An antibody Fv against the S23 ribosomal protein

The site on this target, the S23 ribosomal protein from Bacteroidota, posed a problem of mixed chemistry. A lysine and two glutamates lay side by side between a proline and a leucine, so a binder faced opposite charges and nonpolar surface within one short stretch.

Target sequence: MRDFKKYDIWQLRHSFTLEIYKITSLFPKEELYGLTSQIRRACSSIPTNISEGCGRNSDKEFNQFLNIALGSANETEYLLILAKDLQYLNNEIAEKQIEKINSIKSKIYKLKQVLV

Starting Fv: VH: EVQLVESGGGLVQPGGSLRLSCAASGFTLSGYFMNWVRQAPGKGLEWVGEIIKVDDEVTTHYAESVKGRFTISRDDSKNSLYLQMNSLKTEDTAVYYCAREDVGSYKRDNEDDREAPWGQGTTVTVSS VL: DIVMTQTPLSLSVTPGQPASISCKSSQSLQFYDGRTYLNWVLQKPGQSPQRLIYEASNRDSGVPDRFSGSGSGTDFTLKISRVEAEDVGVYYCMQNYKRTTFGQGTKLEIK

Modelled complex:
Amino acid sequence: MRDFKKYDIWQLRHSFTLEIYKITSLFPKEELYGLTSQIRRACSSIPTNISEGCGRNSDKEFNQFLNIALGSANETEYLLILAKDLQYLNNEIAEKQIEKINSIKSKIYKLKQVLV
Amino acid sequence: EVQLVESGGGLVQPGGSLRLSCAASGFTLSGYFMNWVRQAPGKGLEWVGEIIKVDDEVTTHYAESVKGRFTISRDDSKNSLYLQMNSLKTEDTAVYYCAREDVGSYKRDNEDDREAPWGQGTTVTVSS
Amino acid sequence: DIVMTQTPLSLSVTPGQPASISCKSSQSLQFYDGRTYLNWVLQKPGQSPQRLIYEASNRDSGVPDRFSGSGSGTDFTLKISRVEAEDVGVYYCMQNYKRTTFGQGTKLEIK
């Protein structure tokens, strides 16, 4: 079994998820069951699916969980753009987080290439 | 009838600890922002912190003046929330209120969700 | 944090006369759908606080119609058309658009 905590990408994901929880705490409280919940759920799915994939015996199954993690990363990126457009985040903070999620996507894709 | 009742106030020395309770009745804590607000003698209202549960996750936030010293928690089986106060200072002397917000709750035609009750308060005195 | 600034901090009013309290927020309290998360809270002597007005202009149940709230964005006003002895206390504006913050309070006295 793979130890998911040893992957650089898992550490980056978890740190990013913690940052998202921090910044969404500053969103309007009316978004609790709306955007705040959606972005936190999408963001936290990335490290969850990497951890689940590490528990699989085959590289093919692991790769499938990495695909799910990429889907969650794409959703997170969209929700950050939406939060920027709703002015819940200033442009500088939003662009920084979008750069981080794109870096995360690139690292997932690189890991998938090693498994093929 | 939606009600909040605070308890656990008292006299404590600087550096001491105290735990306040807030018992809710007439509603379930889930889905509501719950606040602790304090009022020092002769002063205005000061927000202390908040707690909310979303799905299985509990989130708390604190005023900078109490961060690291105060902890808000909840016990769903007792329908109660708590304020654990550690490393108390004389400036923490106040009446402490718990209060419910109508923001962030599930919106319905039910007028009970619009209510924003305050408790009657419990007095904390921090003195040598 | 959103800073709430009230003026005046103290009012002395002859019974039957109007009173007006201003509140300004350091940022807009307006949600994207137009709702405005400004509240007015009264603390009568020896009592716990109680909300009078929510969403800038809506009276809570049981609040007399001599109380009215107005304003939008960052500028808000509470008016009492004819002050009565039971209106004595401290009035706070309070926002719950984000983490709750209060104005400094306005003490209303008779005379």

Every structure and binding outcome described here was computed, and none was measured. Binder residues carry HC or LC for the heavy or light chain, and unprefixed residues belong to the target. Numbering is sequential along each chain and follows no antibody scheme.

In the starting model, HC E50 and HC E101 formed salt bridges with K29, LC R35 with E30, and HC D55 with R41. Aromatic and aliphatic side chains covered P28 and L32. Each trial was made on the best design so far, called the baseline.

1. According to the prediction, LC N96→E made the binder worse at holding the target, and it was dropped. The asparagine, in CDR-L3, had only grazed K29. A glutamate might seem a natural partner for that lysine, but the variant could not be placed reliably, so the cause remained unclear.

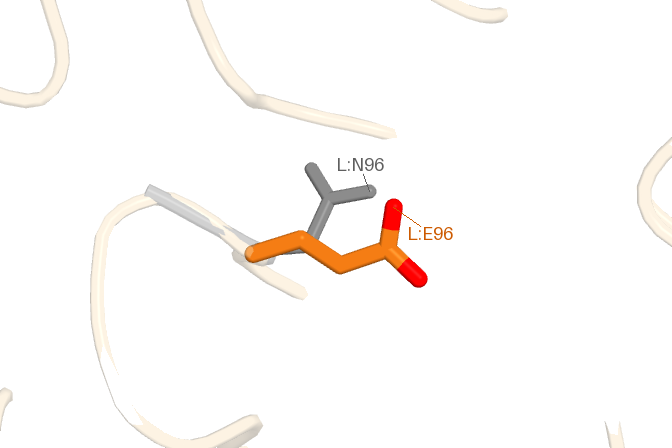
LC N96→E is shown with the variant laid onto the earlier pose, old side chain gray and new orange, with no target residue (blue in the close-ups) near enough to draw. The close-ups each come from a single predicted structure, whose polar contacts are dashed; the text counts only contacts that most of the models share.

2. The LC Y97→Q variant was expected to bind far more weakly than the baseline and was discarded. This CDR-L3 tyrosine had rested on P28 while its backbone hydrogen-bonded to that of K29. The variant had no dependable pose, but aromatic rings pair well with proline, and losing the ring was a plausible cause.

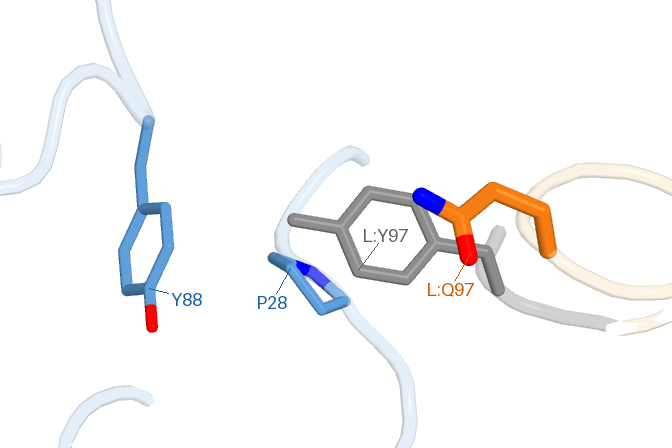
LC Y97→Q is shown with target P28 and Y88.

3. With HC D55→R + HC G104→M + LC K98→W, predicted affinity fell sharply, and the baseline stood. HC D55 had paired with R41, while HC G104 and LC K98 had only brushed K29 and its neighbors. Charge reversal or added bulk could have been responsible, but no trustworthy complex emerged and the effects could not be separated.

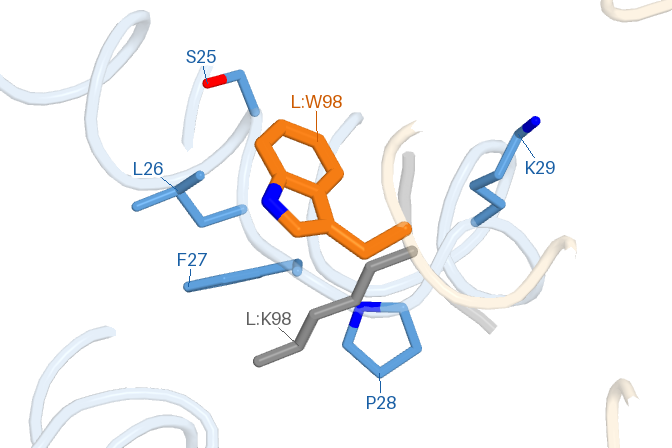
LC K98→W is shown with the variant laid onto the earlier pose, beside target S25, L26, F27, P28 and K29.

4. The LC Y32→R variant was predicted to bind more strongly and became the baseline. In CDR-L1, the tyrosine had scarcely reached E31 and Y88. Arginine formed a salt bridge with E31 and packed against both E31 and L86, while LC K98 gained contact with F27. A long cationic side chain apparently suited a spot where an acid lay beside nonpolar surface.

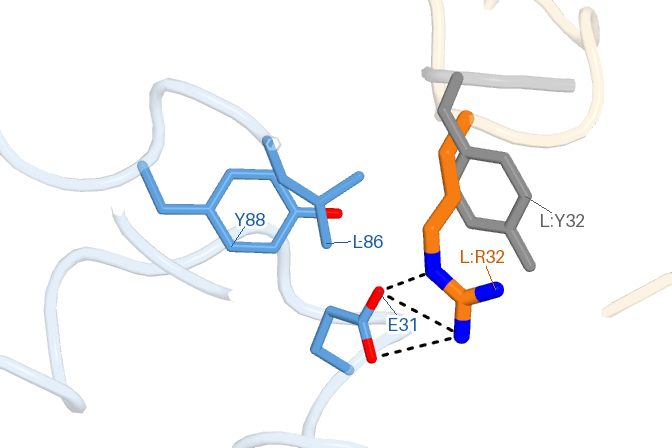
LC Y32→R is shown with target E31, L86 and Y88.

5. HC V54→A + LC K98→R + LC R99→L was computed to enhance affinity, and all three mutations were carried forward. In CDR-H2, alanine kept the valine's contacts with target L32 and Y33. LC R98 retained the hydrogen bond to the L26 backbone and the contact with P28, though not with F27. LC L99 settled against L26, which the arginine had only skimmed. Elsewhere, HC H61 gained a hydrogen bond to S25, LC T100 gained one to K29, and HC V103 met K29, while HC G31 lost its backbone bond to target Y33. The leucine pairing may have helped, but no mutation was tested alone.

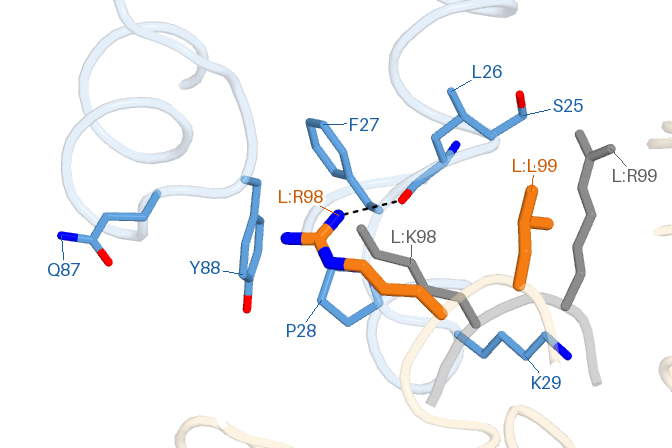
LC K98→R + LC R99→L is shown with target S25 through K29, Q87 and Y88.

6. By the prediction, HC F33→Y improved the binder's hold, and it joined the baseline. Both rings, in CDR-H1, lay against K29 and L32, and the new hydroxyl had no evident target partner. HC E101 now packed against K29 as well, which suggested a closer fit around the lysine.

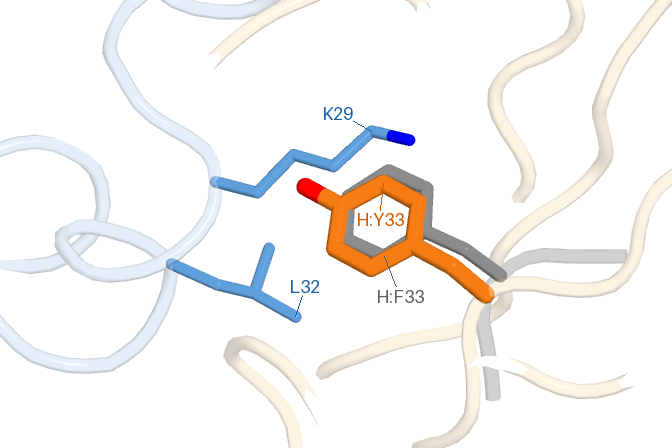
HC F33→Y is shown with target K29 and L32.

7. The HC S105→D variant was expected to bind more weakly than the baseline and was not kept. The CDR-H3 serine had made no lasting contact with the target. Aspartate gained a backbone hydrogen bond to E30 but brought its negative charge close to that glutamate, and the repulsion probably outweighed the bond.

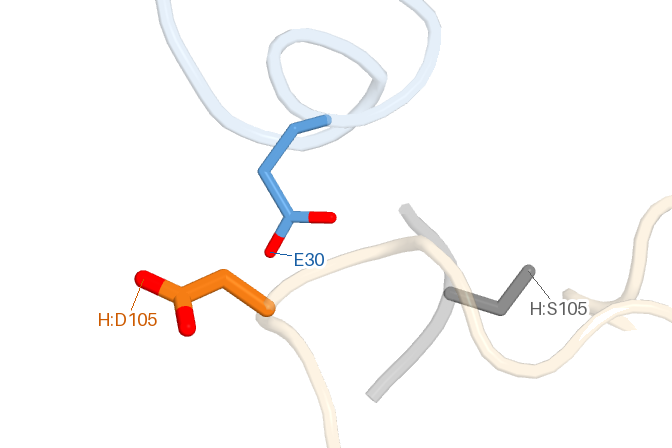
HC S105→D is shown near target E30, with the old binder laid onto the new pose.

8. With HC A54→V + HC E101→W + LC F31→V, modelled affinity dropped far below the baseline, and the set was rejected. HC E101 had formed a salt bridge with K29, and LC F31 had spanned P28, E30 and E31. The variant's pose was uncertain. Losing the acid or the ring seemed a likelier cause than restoring HC V54, which had earlier made the same contacts as alanine.

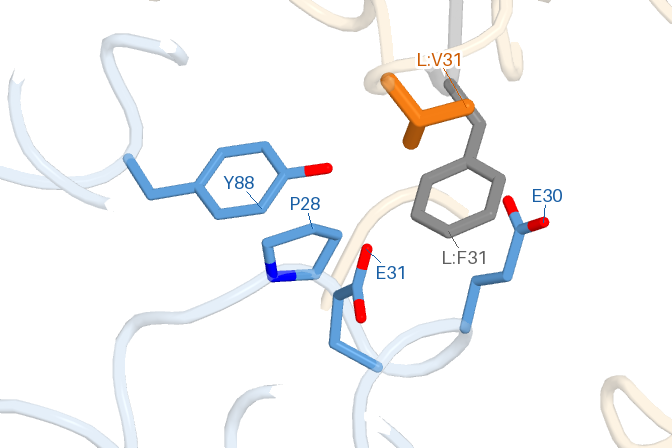
LC F31→V is shown with target P28, E30, E31 and Y88.

9. The HC Y106→R variant was predicted to bind about as strongly as the baseline, which was retained. The CDR-H3 tyrosine had lacked a steady partner, whereas arginine leaned on target Y33. That added contact apparently contributed little.

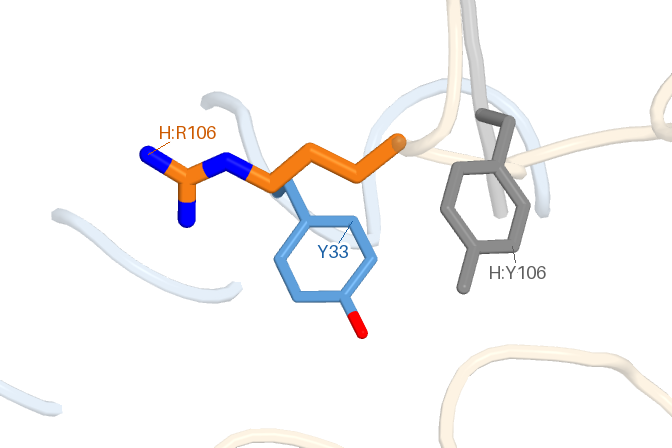
HC Y106→R is shown with target Y33.

10. LC R98→Y was computed to reduce affinity and was set aside. Tyrosine lay across L26, F27 and P28, but the arginine's hydrogen bond to the L26 backbone disappeared, as did the packing of LC L99 against L26. The ring's broader contact seemingly did not repay those losses.

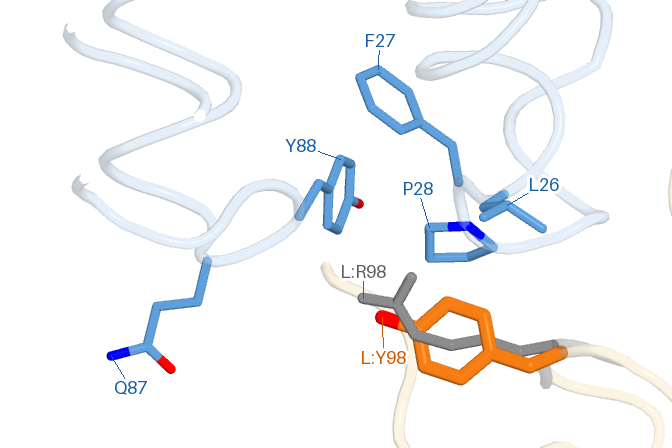
LC R98→Y is shown with target L26, F27, P28, Q87 and Y88.

11. According to the prediction, HC Y33→D + HC I52→F + HC E101→I greatly weakened the binder's hold, and none was adopted. HC Y33 had covered K29 and L32, HC I52 had touched L32, and HC E101 had paired with K29. No reliable pose was found. The mutations probably disturbed the surroundings of both target residues, though their separate shares were unknown.

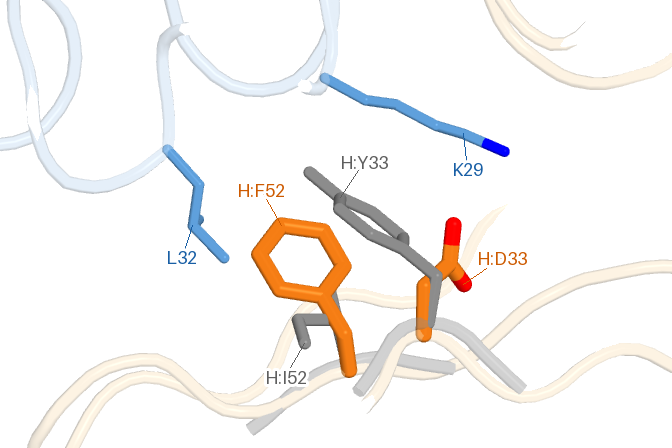
HC Y33→D + HC I52→F is shown with the variant laid onto the earlier pose, beside target K29 and L32.

12. The HC G104→N variant was expected to bind less well than the baseline, so glycine stayed. Its backbone had hydrogen-bonded to E30, whereas asparagine made only glancing contact there. Glycine permits backbone angles that other residues resist, and CDR-H3 may have needed that freedom to approach E30.

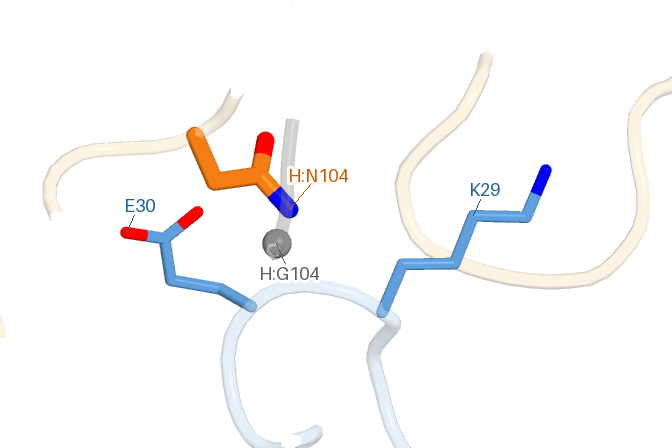
HC G104→N is shown with target K29 and E30.

13. With LC Y97→R, predicted affinity decreased, and the tyrosine was kept. Arginine preserved both the contact with P28 and the backbone hydrogen bond with K29, so the contacts did not explain the decline. Together with the glutamine of trial 2, the result suggested that a flat ring fitted the proline better than a flexible polar chain.

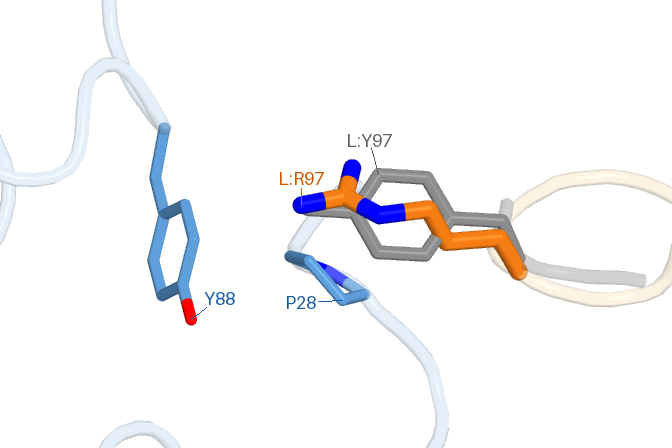
LC Y97→R is shown with target P28 and Y88.

14. The HC R108→L + LC R32→Y + LC Y37→S variant was predicted to bind far less strongly and was discarded. The salt bridges from HC R108 to E30 and from LC R32 to E31 both vanished, although LC Y32 still touched L86. LC S37 kept a hydrogen bond to E30 but lost the ring's packing. In CDR-H3, HC Y106 gained contact with K29 and E30, while HC V103 lost both and HC G104 lost its bond to E30. Poorer pairing of the glutamates was a likely cause, though no single mutation could be blamed.

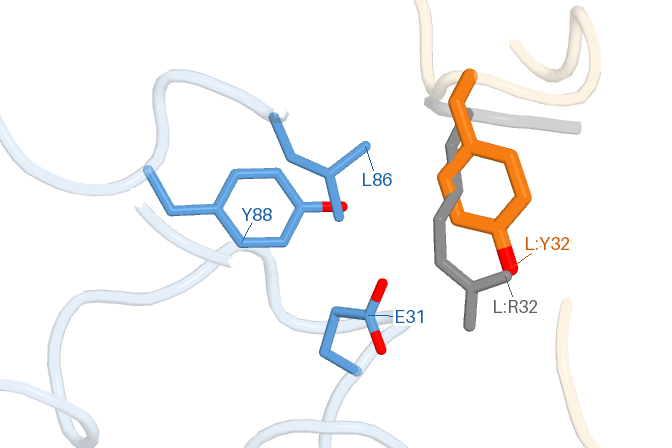
LC R32→Y is shown with target E31, L86 and Y88.

15. HC V103→Q + LC F31→H + LC R35→Y was computed to reduce affinity severely, leaving the baseline unchanged. HC V103 had lain against K29 and E30, LC F31 had covered P28, E30 and E31, and LC R35 had formed a salt bridge with E30. The set made nonpolar side chains polar and removed a countercharge. Without a credible pose, any of these remained a possible cause.

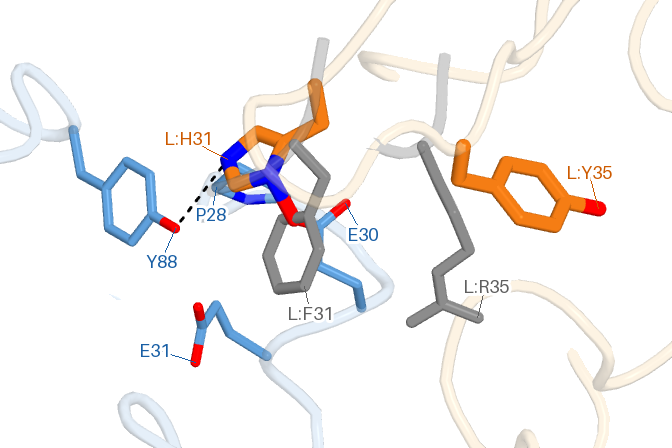
LC F31→H + LC R35→Y is shown with target P28, E30, E31 and Y88.

16. In the prediction, LC R32→S + LC Y37→S + LC T100→N left the binder far worse at holding the target, and the set was rejected. The original residues had supplied a salt bridge to E31, a hydrogen bond to E30 and a hydrogen bond to K29, respectively. The variant could not be positioned with confidence. As in trial 14, LC R32 and LC Y37 were lost together, so their individual roles in the decline stayed unresolved.

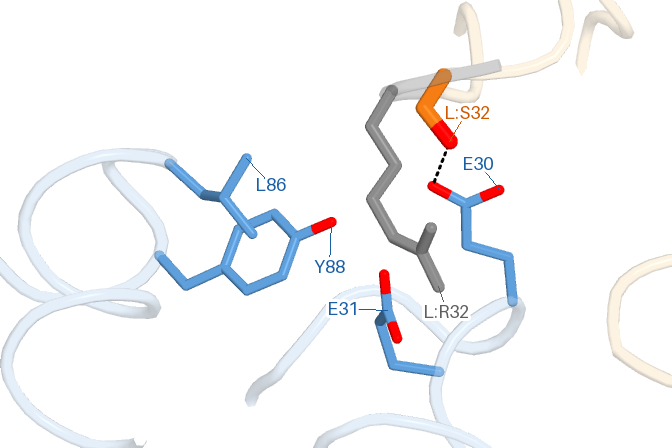
LC R32→S is shown with target E30, E31, L86 and Y88.

The best design overall came from trial 6 and carried HC F33→Y + HC V54→A + LC Y32→R + LC K98→R + LC R99→L. It was predicted to bind far better than the starting Fv, and its interface was modelled with moderate confidence.

Final Fv: VH: EVQLVESGGGLVQPGGSLRLSCAASGFTLSGYYMNWVRQAPGKGLEWVGEIIKADDEVTTHYAESVKGRFTISRDDSKNSLYLQMNSLKTEDTAVYYCAREDVGSYKRDNEDDREAPWGQGTTVTVSS VL: DIVMTQTPLSLSVTPGQPASISCKSSQSLQFRDGRTYLNWVLQKPGQSPQRLIYEASNRDSGVPDRFSGSGSGTDFTLKISRVEAEDVGVYYCMQNYRLTTFGQGTKLEIK

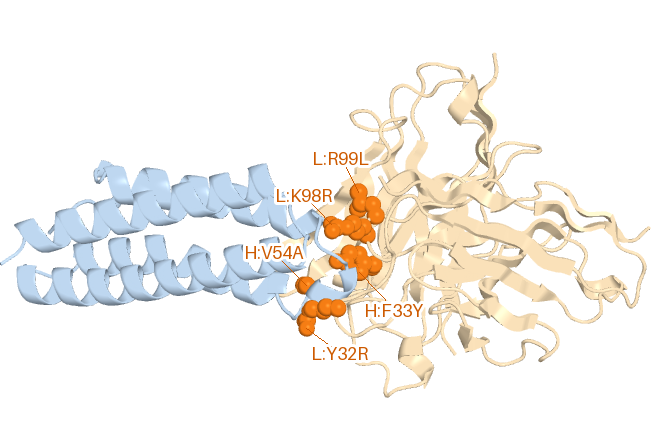
The whole final complex is shown with the target pale blue, the binder pale orange and the side chains that differ from the start as orange spheres.

The predictions favored a binder that met each central charge with its opposite and packed closely around it. K29 was served by the acids HC E50 and HC E101, with HC Y33 and HC V103 alongside. E30 was met by LC R35, HC R108 and LC Y37, and E31 by LC R32. Nonpolar surface was covered by the rings of LC F31 and LC Y97 at P28, by HC I52 and HC A54 at L32, and by LC L99 at L26.

Single mutations gave the clearest support to LC R32, HC Y33, HC G104, LC Y97 and LC R98, while the other preferences rested on modelled contacts or combined mutations. The predictions disfavored an acid near E30 or in place of LC N96, the loss of a ring over P28, the exchange of a backbone hydrogen bond for bulk, and combinations that removed salt bridges to K29, E30 or E31.